The starting design is a nanobody that sets all three of its CDR loops against a largely helical face of AhpD, an alkyl hydroperoxide reductase from Photobacterium.

Target sequence: MSVIDDQIALLSSLLTKQTDLTNDNLVYATWAAALNSQSKYVVENISKQIKRPDVDTLQDIEYAISRMGVTNPYFIARQFVDIKQGGSLNSLHFQPLHALNIKNETAYHYACVVVSLMNGGHMCLASHVNSLLERNETEQSIDAAMRLAAVCCSLSKRTFIDDILNNNH

Starting nanobody: QVQLVESGGGLVQPGGSLRLSCAASRSLNLFIEGGWYRQAPGKERESVASHYILGFIKYADSVKGRFTISRDNAKNTVYLQMNSLKPEDTAVYYCTTFLLDTEEESWGQGTQVTVSS

The predicted pose of the binder on its target:
């Protein structure tokens, strides 16, 4: 029994057995988690079970990672500081989402949930969860995406841990 | 894609009260940040009050204790209760939001508040 058997089982169950998070929503959530983890170990495990998506889908996922990388820390910080500049959010230079030609907006929000959870971006996490609920996505599907993000956070540590603890001579 | 319509402005004597309303075309729970700004003639816009999706609220020092944000989620409406009004509160008041769903900022067209004897 490996110390990560439970995490491998959770990941496998989320990718192949659960029926709440499916189709593009599963693909976006899974590949957003893999790429945001910055872990070849996670990417390799996911690649075996979920085919690498096409270029347009990957572009949507890259938008989710890139944009949440800015908004996750920025909106957390705004809650804690008392400055008057930037209160209207005009300084982020973001184009509106509809100008990006997002292929699948609901699935994009799942990617944003996953990325925000992994980055600790709790304000953005709440916003994207609420967007999914307004789009009639189920709590079961959203929770599956959050568990997927959490297990990928856990597994992302394996390359470094294995490198440090690897005593091959 | 979010439309914001302010109302409730008007003329009031010093010490009076007004309640401003901001009706939104989308659920208030989608707004990661929103708030109220005001602009007096010949001055820059200034933040009056901000609200955040996780419930934190900030007020400008000049209005603390006099102004209160509240909301009605069923009506998608945010309110600014303004008490103990002073002539220096005279301005056009704007509501704003950042809708992370569409990644865009929206502003209302404004409502005039005039405090004079």
């Amino acid at each position: 029994m490996s110390v990560i058997d439970d995490q491998i089982a959770l990941l496998s169950s989320l990718l192949t057995k659960q029926t709440d998070l499916t189709n593009d929503n599963l693909v976006y959530a899974t590949w957003a988690a893999a790429l945001n983890s910055q872990s070849k170990y996670v990417v390799e495990n996911i690649s075996k079970q979920i085919k690498r998506p096409d270029v347009d889908t990957l572009q949507d996922i890259e938008y989710a990672i890139s944009r949440m990388g800015v908004t996750n820390p920025y909106f957390i910080a705004r809650q804690f500081v008392d400055i008057k500049q930037g209160g209207s959010l005009n300084s982020l230079h973001f184009q509106p989402l509809h100008a990006l030609n997002i292929k699948n907006e609901t699935a994009y929000h799942y990617a944003c949930v996953v990325v925000s959870l992994m980055n600790g971006g709790h304000m953005c996490l709440a916003s994207h969860v609420n967007s999914l609920l307004e789009r009639n996505e189920t709590e079961q599907s959203i929770d599956a995406a959050m568990r997927l993000a959490a297990v990928c956070c856990s597994l992302s540590k394996r390359t470094f841990i294995d490198d440090i603890l690897n005593n091959n001579h | 894609q979010v439309q914001l319509v302010e109302s409730g402005g008007g003329l009031v004597q010093p010490g009076g009260s007004l309640r401003l309303s901001c009706a939104a075309s989308r659920s208030l729970n989608l707004f990661i940040e929103g708030g109220w700004y005001r602009q007096a003639p010949g001055k820059e816009r200034e933040s009056v009050a901000s609200h955040y999706i996780l419930g934190f609220i900030k007020y400008a020092d000049s209005v603390k204790g006099r102004f209160t944000i509240s909301r009605d989620n069923a009506k998608n409406t945010v309110y600014l209760q303004m008490n103990s009004l002073k002539p220096e509160d005279t301005a056009v008041y704007y509501c704003t939001t950042f809708l992370l769903d569409t990644e865009e900022e929206s502003w209302g067209q404004g409502t005039q508040v005039t405090v004079s004897s």

Residues are numbered sequentially along each chain, without an antibody numbering scheme. CDR1 and CDR2 gather around the target's Phe75 and Met123, while CDR3 reaches across to its Arg67, Leu89 and Leu97. Nothing here was measured in binding experiments: all structures and outcomes are computed predictions. Each candidate is compared with the working design, the best one so far.

## Candidate 1: CDR1 and CDR3

The edits are Arg26Leu + Ser27Thr + Glu103Asp. Arg26 forms a salt bridge with the target's Glu134, which Ser27 only grazes. Glu103 pairs with target Arg67 and hydrogen-bonds to target Tyr108.

The combination is predicted to weaken binding and is dropped. No reliable pose emerges. Removing one charge pair and shortening the acid in another may loosen both loops, but the effects cannot be separated.

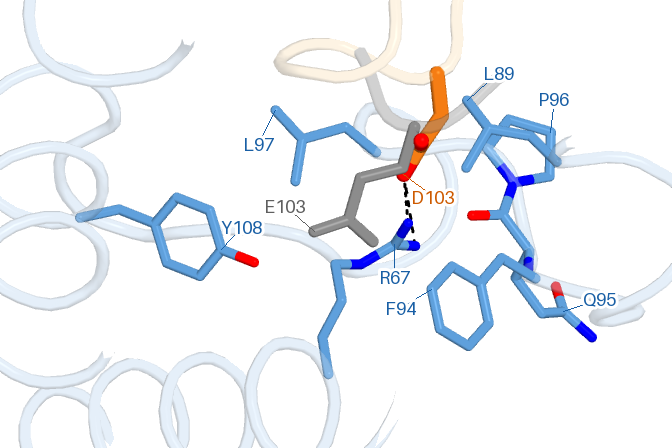
Glu103Asp near target Arg67, Leu97 and Tyr108, with the old side chain in gray, the new one in orange and target residues in blue. Only one of the repeated predictions is pictured each time, with dashes for its possible hydrogen bonds; a bond that most other predictions lack is treated as absent in the text.

## Candidate 2: position 98

Phe98Glu replaces a CDR3 ring that rests on the target's Phe75 and Leu89.

This edit is predicted to be severely damaging, so the starting design stays. The nanobody can no longer be placed with confidence. Perhaps this particular design, which already has Glu33 beside target Phe75, cannot accommodate a second acid there.

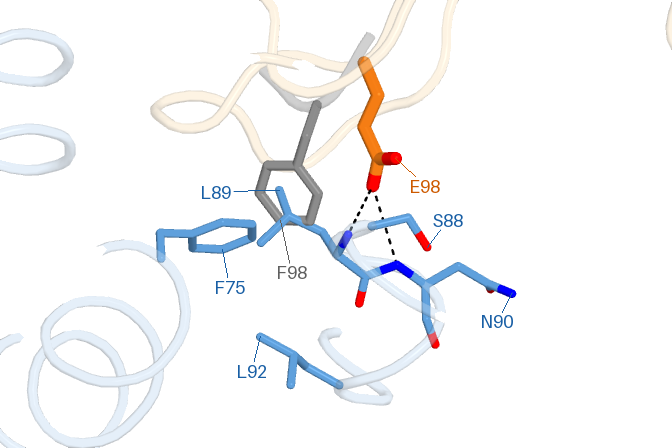
Phe98Glu beside target Phe75, Ser88 and Leu89.

## Candidate 3: positions 53 and 98

Ile53Leu + Phe98Leu alters two nonpolar residues. Ile53 lies against target Met123, Ala126 and Ser127, and Phe98 against target Phe75 and Leu89.

Predicted binding weakens, and neither edit is kept. The pose is again uncertain. Since both replacements remain hydrophobic, shape is the likelier problem, at either position or both.

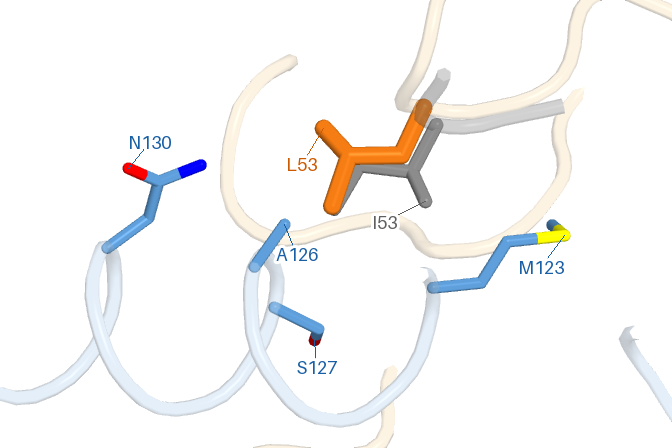
Ile53Leu next to target Met123, Ala126 and Ser127.

## Candidate 4: position 33

Glu33Ile changes a CDR1 residue that touches target Phe75 and makes a salt bridge with target Arg78.

The edit is predicted to be advantageous and enters the working design. Ile33 gives up the salt bridge but stays on Phe75. Elsewhere, Leu54 gains contact with target Ala126, and Phe98 leaves Phe75 for target Gly87. A compact hydrocarbon probably suits the aromatic ring better than a carboxylate, which is costly to take out of water.

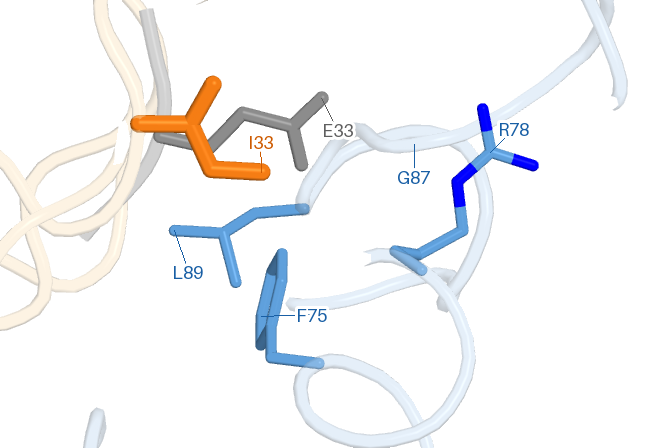
Glu33Ile beside target Phe75 and Arg78.

## Candidate 5: positions 101 and 103

Asp101Ala + Glu103Gly removes two CDR3 acids. Asp101 bonds with the target's His109, Ser131 and Arg135, while Glu103 engages its Arg67, Leu97 and Tyr108.

The pair is predicted to weaken binding and is set aside. Both small replacements merely brush the target, and the neighboring Glu104 and Glu105 lose contacts too. Trimming both side chains probably leaves the loop too little grip, and glycine may add flexibility.

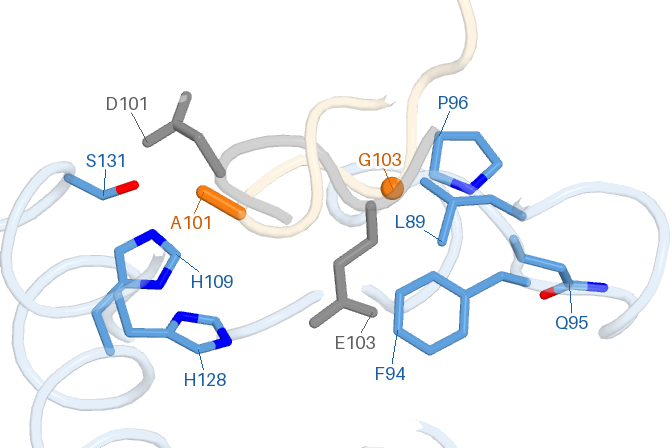
Glu103Gly and Asp101Ala, with target Pro96, His109 and Ser131.

## Candidate 6: positions 32, 98 and 103

Next comes Ile32Leu + Phe98Tyr + Glu103Met. Ile32 sits among target Phe75, Met123 and Cys124. Phe98 now lies on target Gly87 and Ser88, and Glu103 still pairs with target Arg67.

Together these are predicted to strengthen binding, and all three carry forward. Leu32 keeps the same partners. Tyr98 adds contact with target Phe75 and Leu89 and a hydrogen bond to the Gly87 backbone. Met103 lies against Arg67 and target Phe94, suggesting that a long nonpolar chain can stand in for the charge pair. No single edit can be credited.

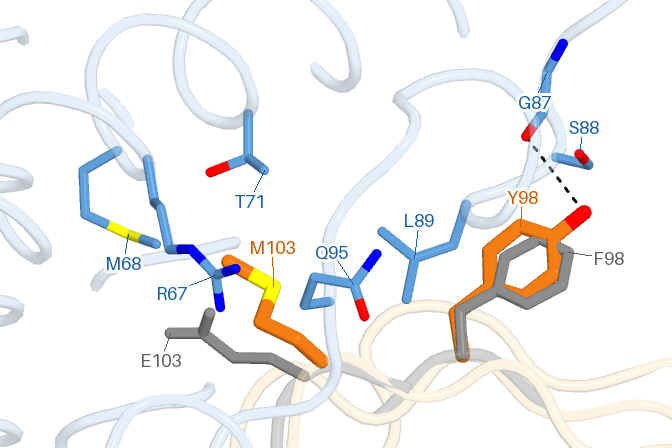
Glu103Met and Phe98Tyr, with target Arg67, Gly87, Ser88 and Leu89.

## Candidate 7: positions 100 and 101

The edits are Leu100Glu + Asp101Ala. Leu100 contacts target Cys124 and Ser127. Asp101 touches target His109 and bonds with Ser131 and Arg135, but also sits near the like charge of target Glu134.

This pair is predicted to be advantageous and joins the working design. Glu100 hydrogen-bonds to target Thr71, Ser127 and His128 while keeping the Cys124 contact. Ala101 makes only glancing contact. The acid seems well matched to this polar cluster, and relief of the repulsion may help. Ala101 also appeared in candidate 5, so its companion edits and background apparently matter.

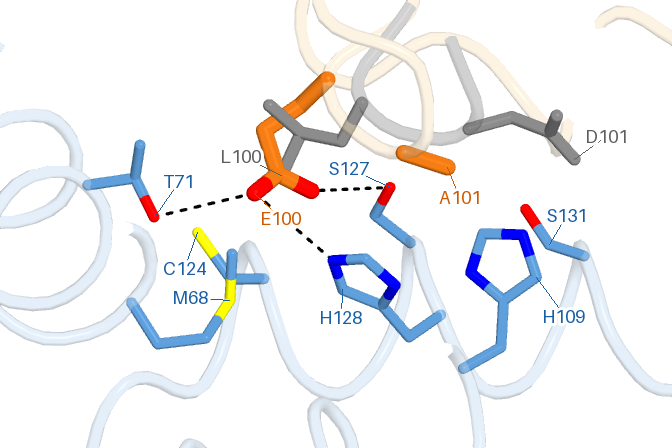
Leu100Glu and Asp101Ala among target Thr71, Ser127, His128 and Ser131.

## Candidate 8: positions 33, 58 and 102

Ile33Phe + Lys58Ser + Thr102Phe spans all three loops. Ile33 touches target Phe75. Lys58 bonds to the target backbone at Arg78, Gln79 and Val81 and pairs with target Asp82. Thr102 shares a backbone hydrogen bond with target Leu97.

Weaker binding is predicted, and the edits are discarded. Phe102 keeps the backbone bond and reaches target His109, but neither Phe33 nor Ser58 holds a lasting contact. Losing the lysine's network plausibly contributes, especially as the binder's Asp61 now lies near the like-charged Asp82.

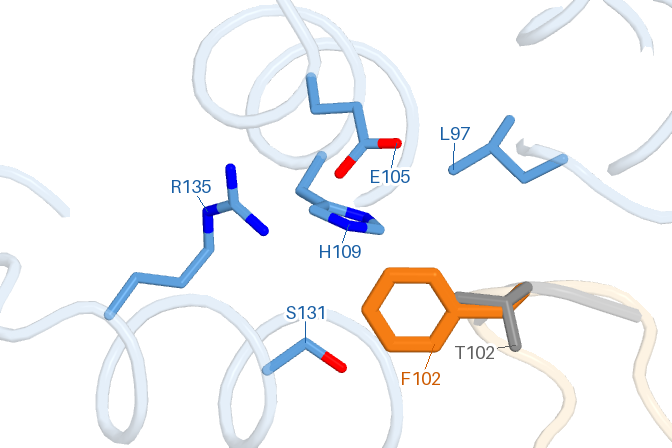
Thr102Phe near target Leu97 and His109.

## Candidate 9: positions 98 and 99

In Tyr98Glu + Leu99Met, the outgoing tyrosine rests on target Ser88 and Leu89, while the leucine hardly reaches Leu89.

The pair is predicted to be tolerated, with no clear gain, so the working design stands. Glu98 keeps both contacts and hydrogen-bonds to the Leu89 backbone, while Met99 stays peripheral. The contrast with candidate 2 may arise because Glu33 is gone and the interface has gained other supports.

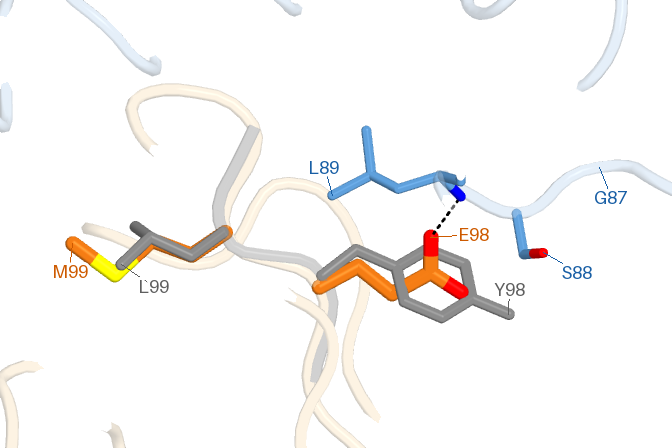
Tyr98Glu and Leu99Met beside target Gly87, Ser88 and Leu89.

## Candidate 10: position 52

Tyr52Lys replaces a CDR2 ring lying against target Gln79 and Met123.

This one edit is predicted to weaken binding sharply and is rejected. No dependable pose is found. Lysine probably cannot replace the ring's broad surface, and it may bring a positive charge close to target Arg78.

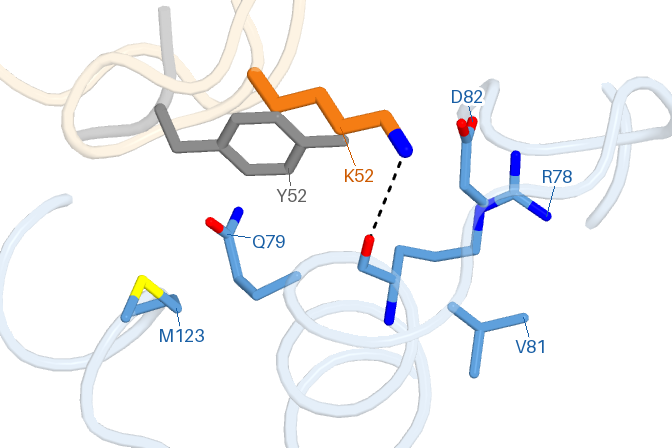
Tyr52Lys near target Arg78, Gln79 and Met123.

## Candidate 11: positions 53, 54 and 56

Ile53Lys + Leu54Ile + Phe56Ile reworks CDR2. Ile53 covers target Met123, Ala126 and Ser127, Leu54 meets target His122 and Met123, and Phe56 lies on target Gln79 and Phe80.

The set is predicted to be highly damaging and goes no further. Its placement is uncertain. Adding a charge and reshaping two neighbors likely disrupts the nonpolar cover around Met123, though each edit's share is unknown.

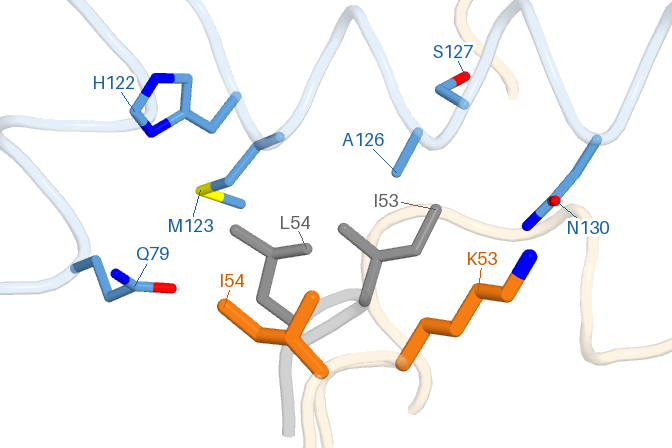
Leu54Ile and Ile53Lys laid onto the working design's pose, near target His122, Met123 and Ala126.

## Candidate 12: position 98

Tyr98Glu now appears alone, replacing the ring on target Ser88 and Leu89.

Predicted binding is essentially unchanged, and Tyr98 stays. Glu98 again keeps both contacts and bonds to the Leu89 backbone. In this background, a polar bond apparently makes up for the lost ring.

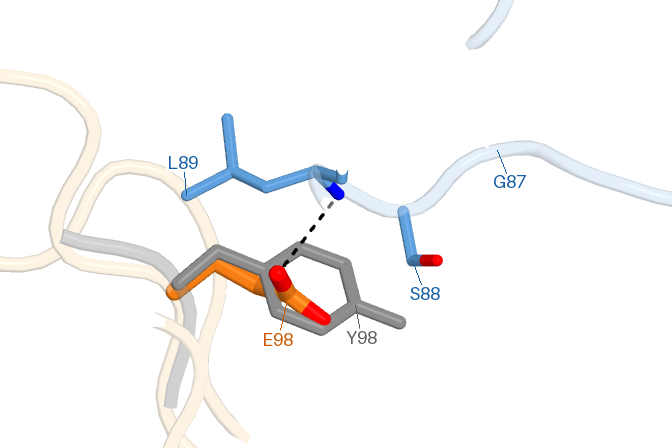
Tyr98Glu alongside target Gly87, Ser88 and Leu89.

## Candidate 13: positions 27, 98 and 105

The edits are Ser27Gly + Tyr98Leu + Glu105Thr. Ser27 skims target Glu134, Tyr98 contacts target Ser88 and Leu89, and Glu105 hydrogen-bonds to the target backbone at Leu89 and Asn90.

A large loss of binding is predicted, so none is retained. Gly27 has no stable contact, Leu98 lies on target Phe75 and Leu89, and Thr105 loses the backbone bonds. Threonine is probably too short to reach, although the contacts alone do not explain so large a drop.

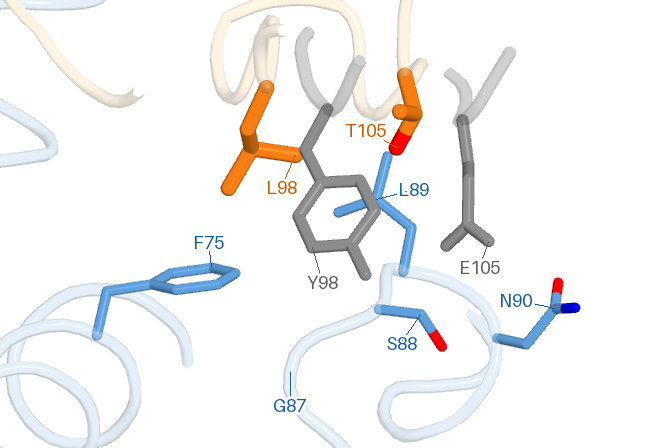
Tyr98Leu and Glu105Thr near target Phe75, Leu89 and Asn90.

## Candidate 14: positions 26, 54 and 105

Arg26Lys + Leu54Val + Glu105Ser shortens three side chains. Arg26 pairs with target Glu134, Leu54 touches target His122 and Met123, and Glu105 bonds to target Leu89 and Asn90.

These edits are predicted to weaken binding and are left behind. Val54 keeps its partners, but Lys26 loses the salt bridge despite its charge, and Ser105 makes only faint contact. Reach may matter at both polar positions.

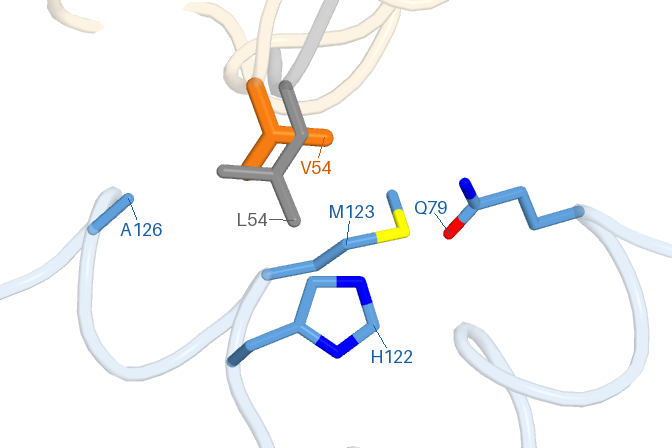
Leu54Val against target His122 and Met123.

## Candidate 15: positions 32 and 52

Leu32Trp + Tyr52Val enlarges one residue and shrinks another. Leu32 fits among target Phe75, Met123 and Cys124, and Tyr52 contacts target Gln79 and Met123.

The exchange is predicted to be very damaging and is not adopted. No trustworthy pose results. Tryptophan may crowd a space that accepts leucine or isoleucine, while valine, like lysine earlier, lacks the tyrosine's broad face.

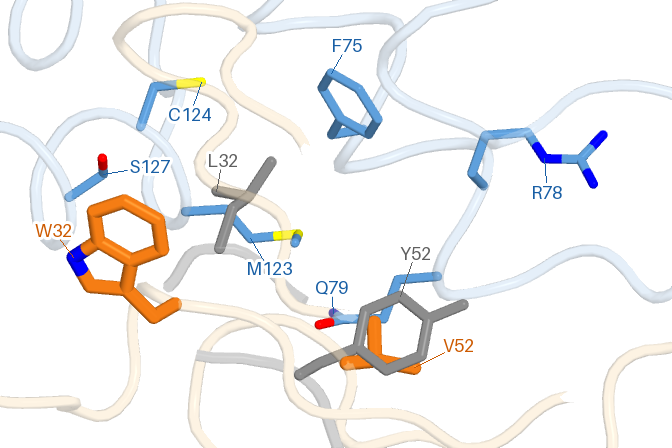
Leu32Trp and Tyr52Val laid onto the working design's pose, near target Phe75, Gln79, Met123 and Cys124.

## The final design and the target's preferences

The best design is candidate 7, carrying Ile32Leu + Glu33Ile + Phe98Tyr + Leu100Glu + Asp101Ala + Glu103Met. Its interface is confidently modelled, and it is predicted to bind far more strongly than the starting design.

Final nanobody: QVQLVESGGGLVQPGGSLRLSCAASRSLNLFLIGGWYRQAPGKERESVASHYILGFIKYADSVKGRFTISRDNAKNTVYLQMNSLKPEDTAVYYCTTYLEATMEESWGQGTQVTVSS

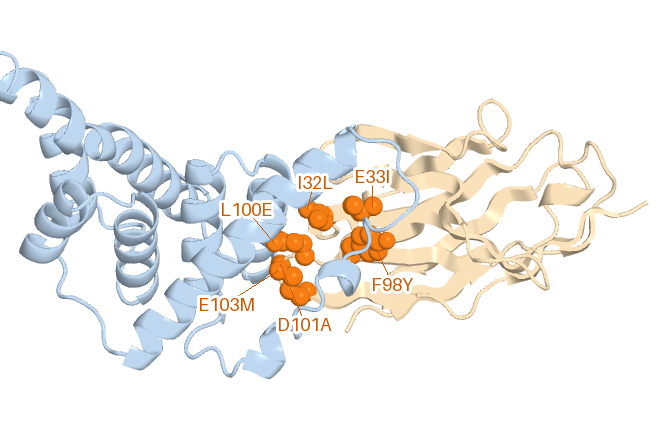
The final complex, with the target in pale blue, the binder in pale orange and side chains that differ from the start as orange spheres.

The predictions favor a closely fitted nonpolar core around the target's Phe75 and Met123: aliphatic side chains at binder positions 32, 33, 53 and 54, and aromatic rings at 52 and 56. In CDR3 they favor glutamate at 100, facing target Thr71, Ser127 and His128, together with alanine at 101 and methionine at 103. Position 98 accepts tyrosine or glutamate once these are in place.

Around the core, the predictions favor keeping the long polar side chains of Arg26, Lys58 and Glu105, which reach target Glu134, Asp82 and the Leu89–Asn90 backbone respectively. They argue against shortening these, putting charge at 33, 52 or 53, or adding bulky rings at 32 or 33. Because most edits came in groups, the firmest single-position lessons are isoleucine over glutamate at 33 and tyrosine over lysine at 52.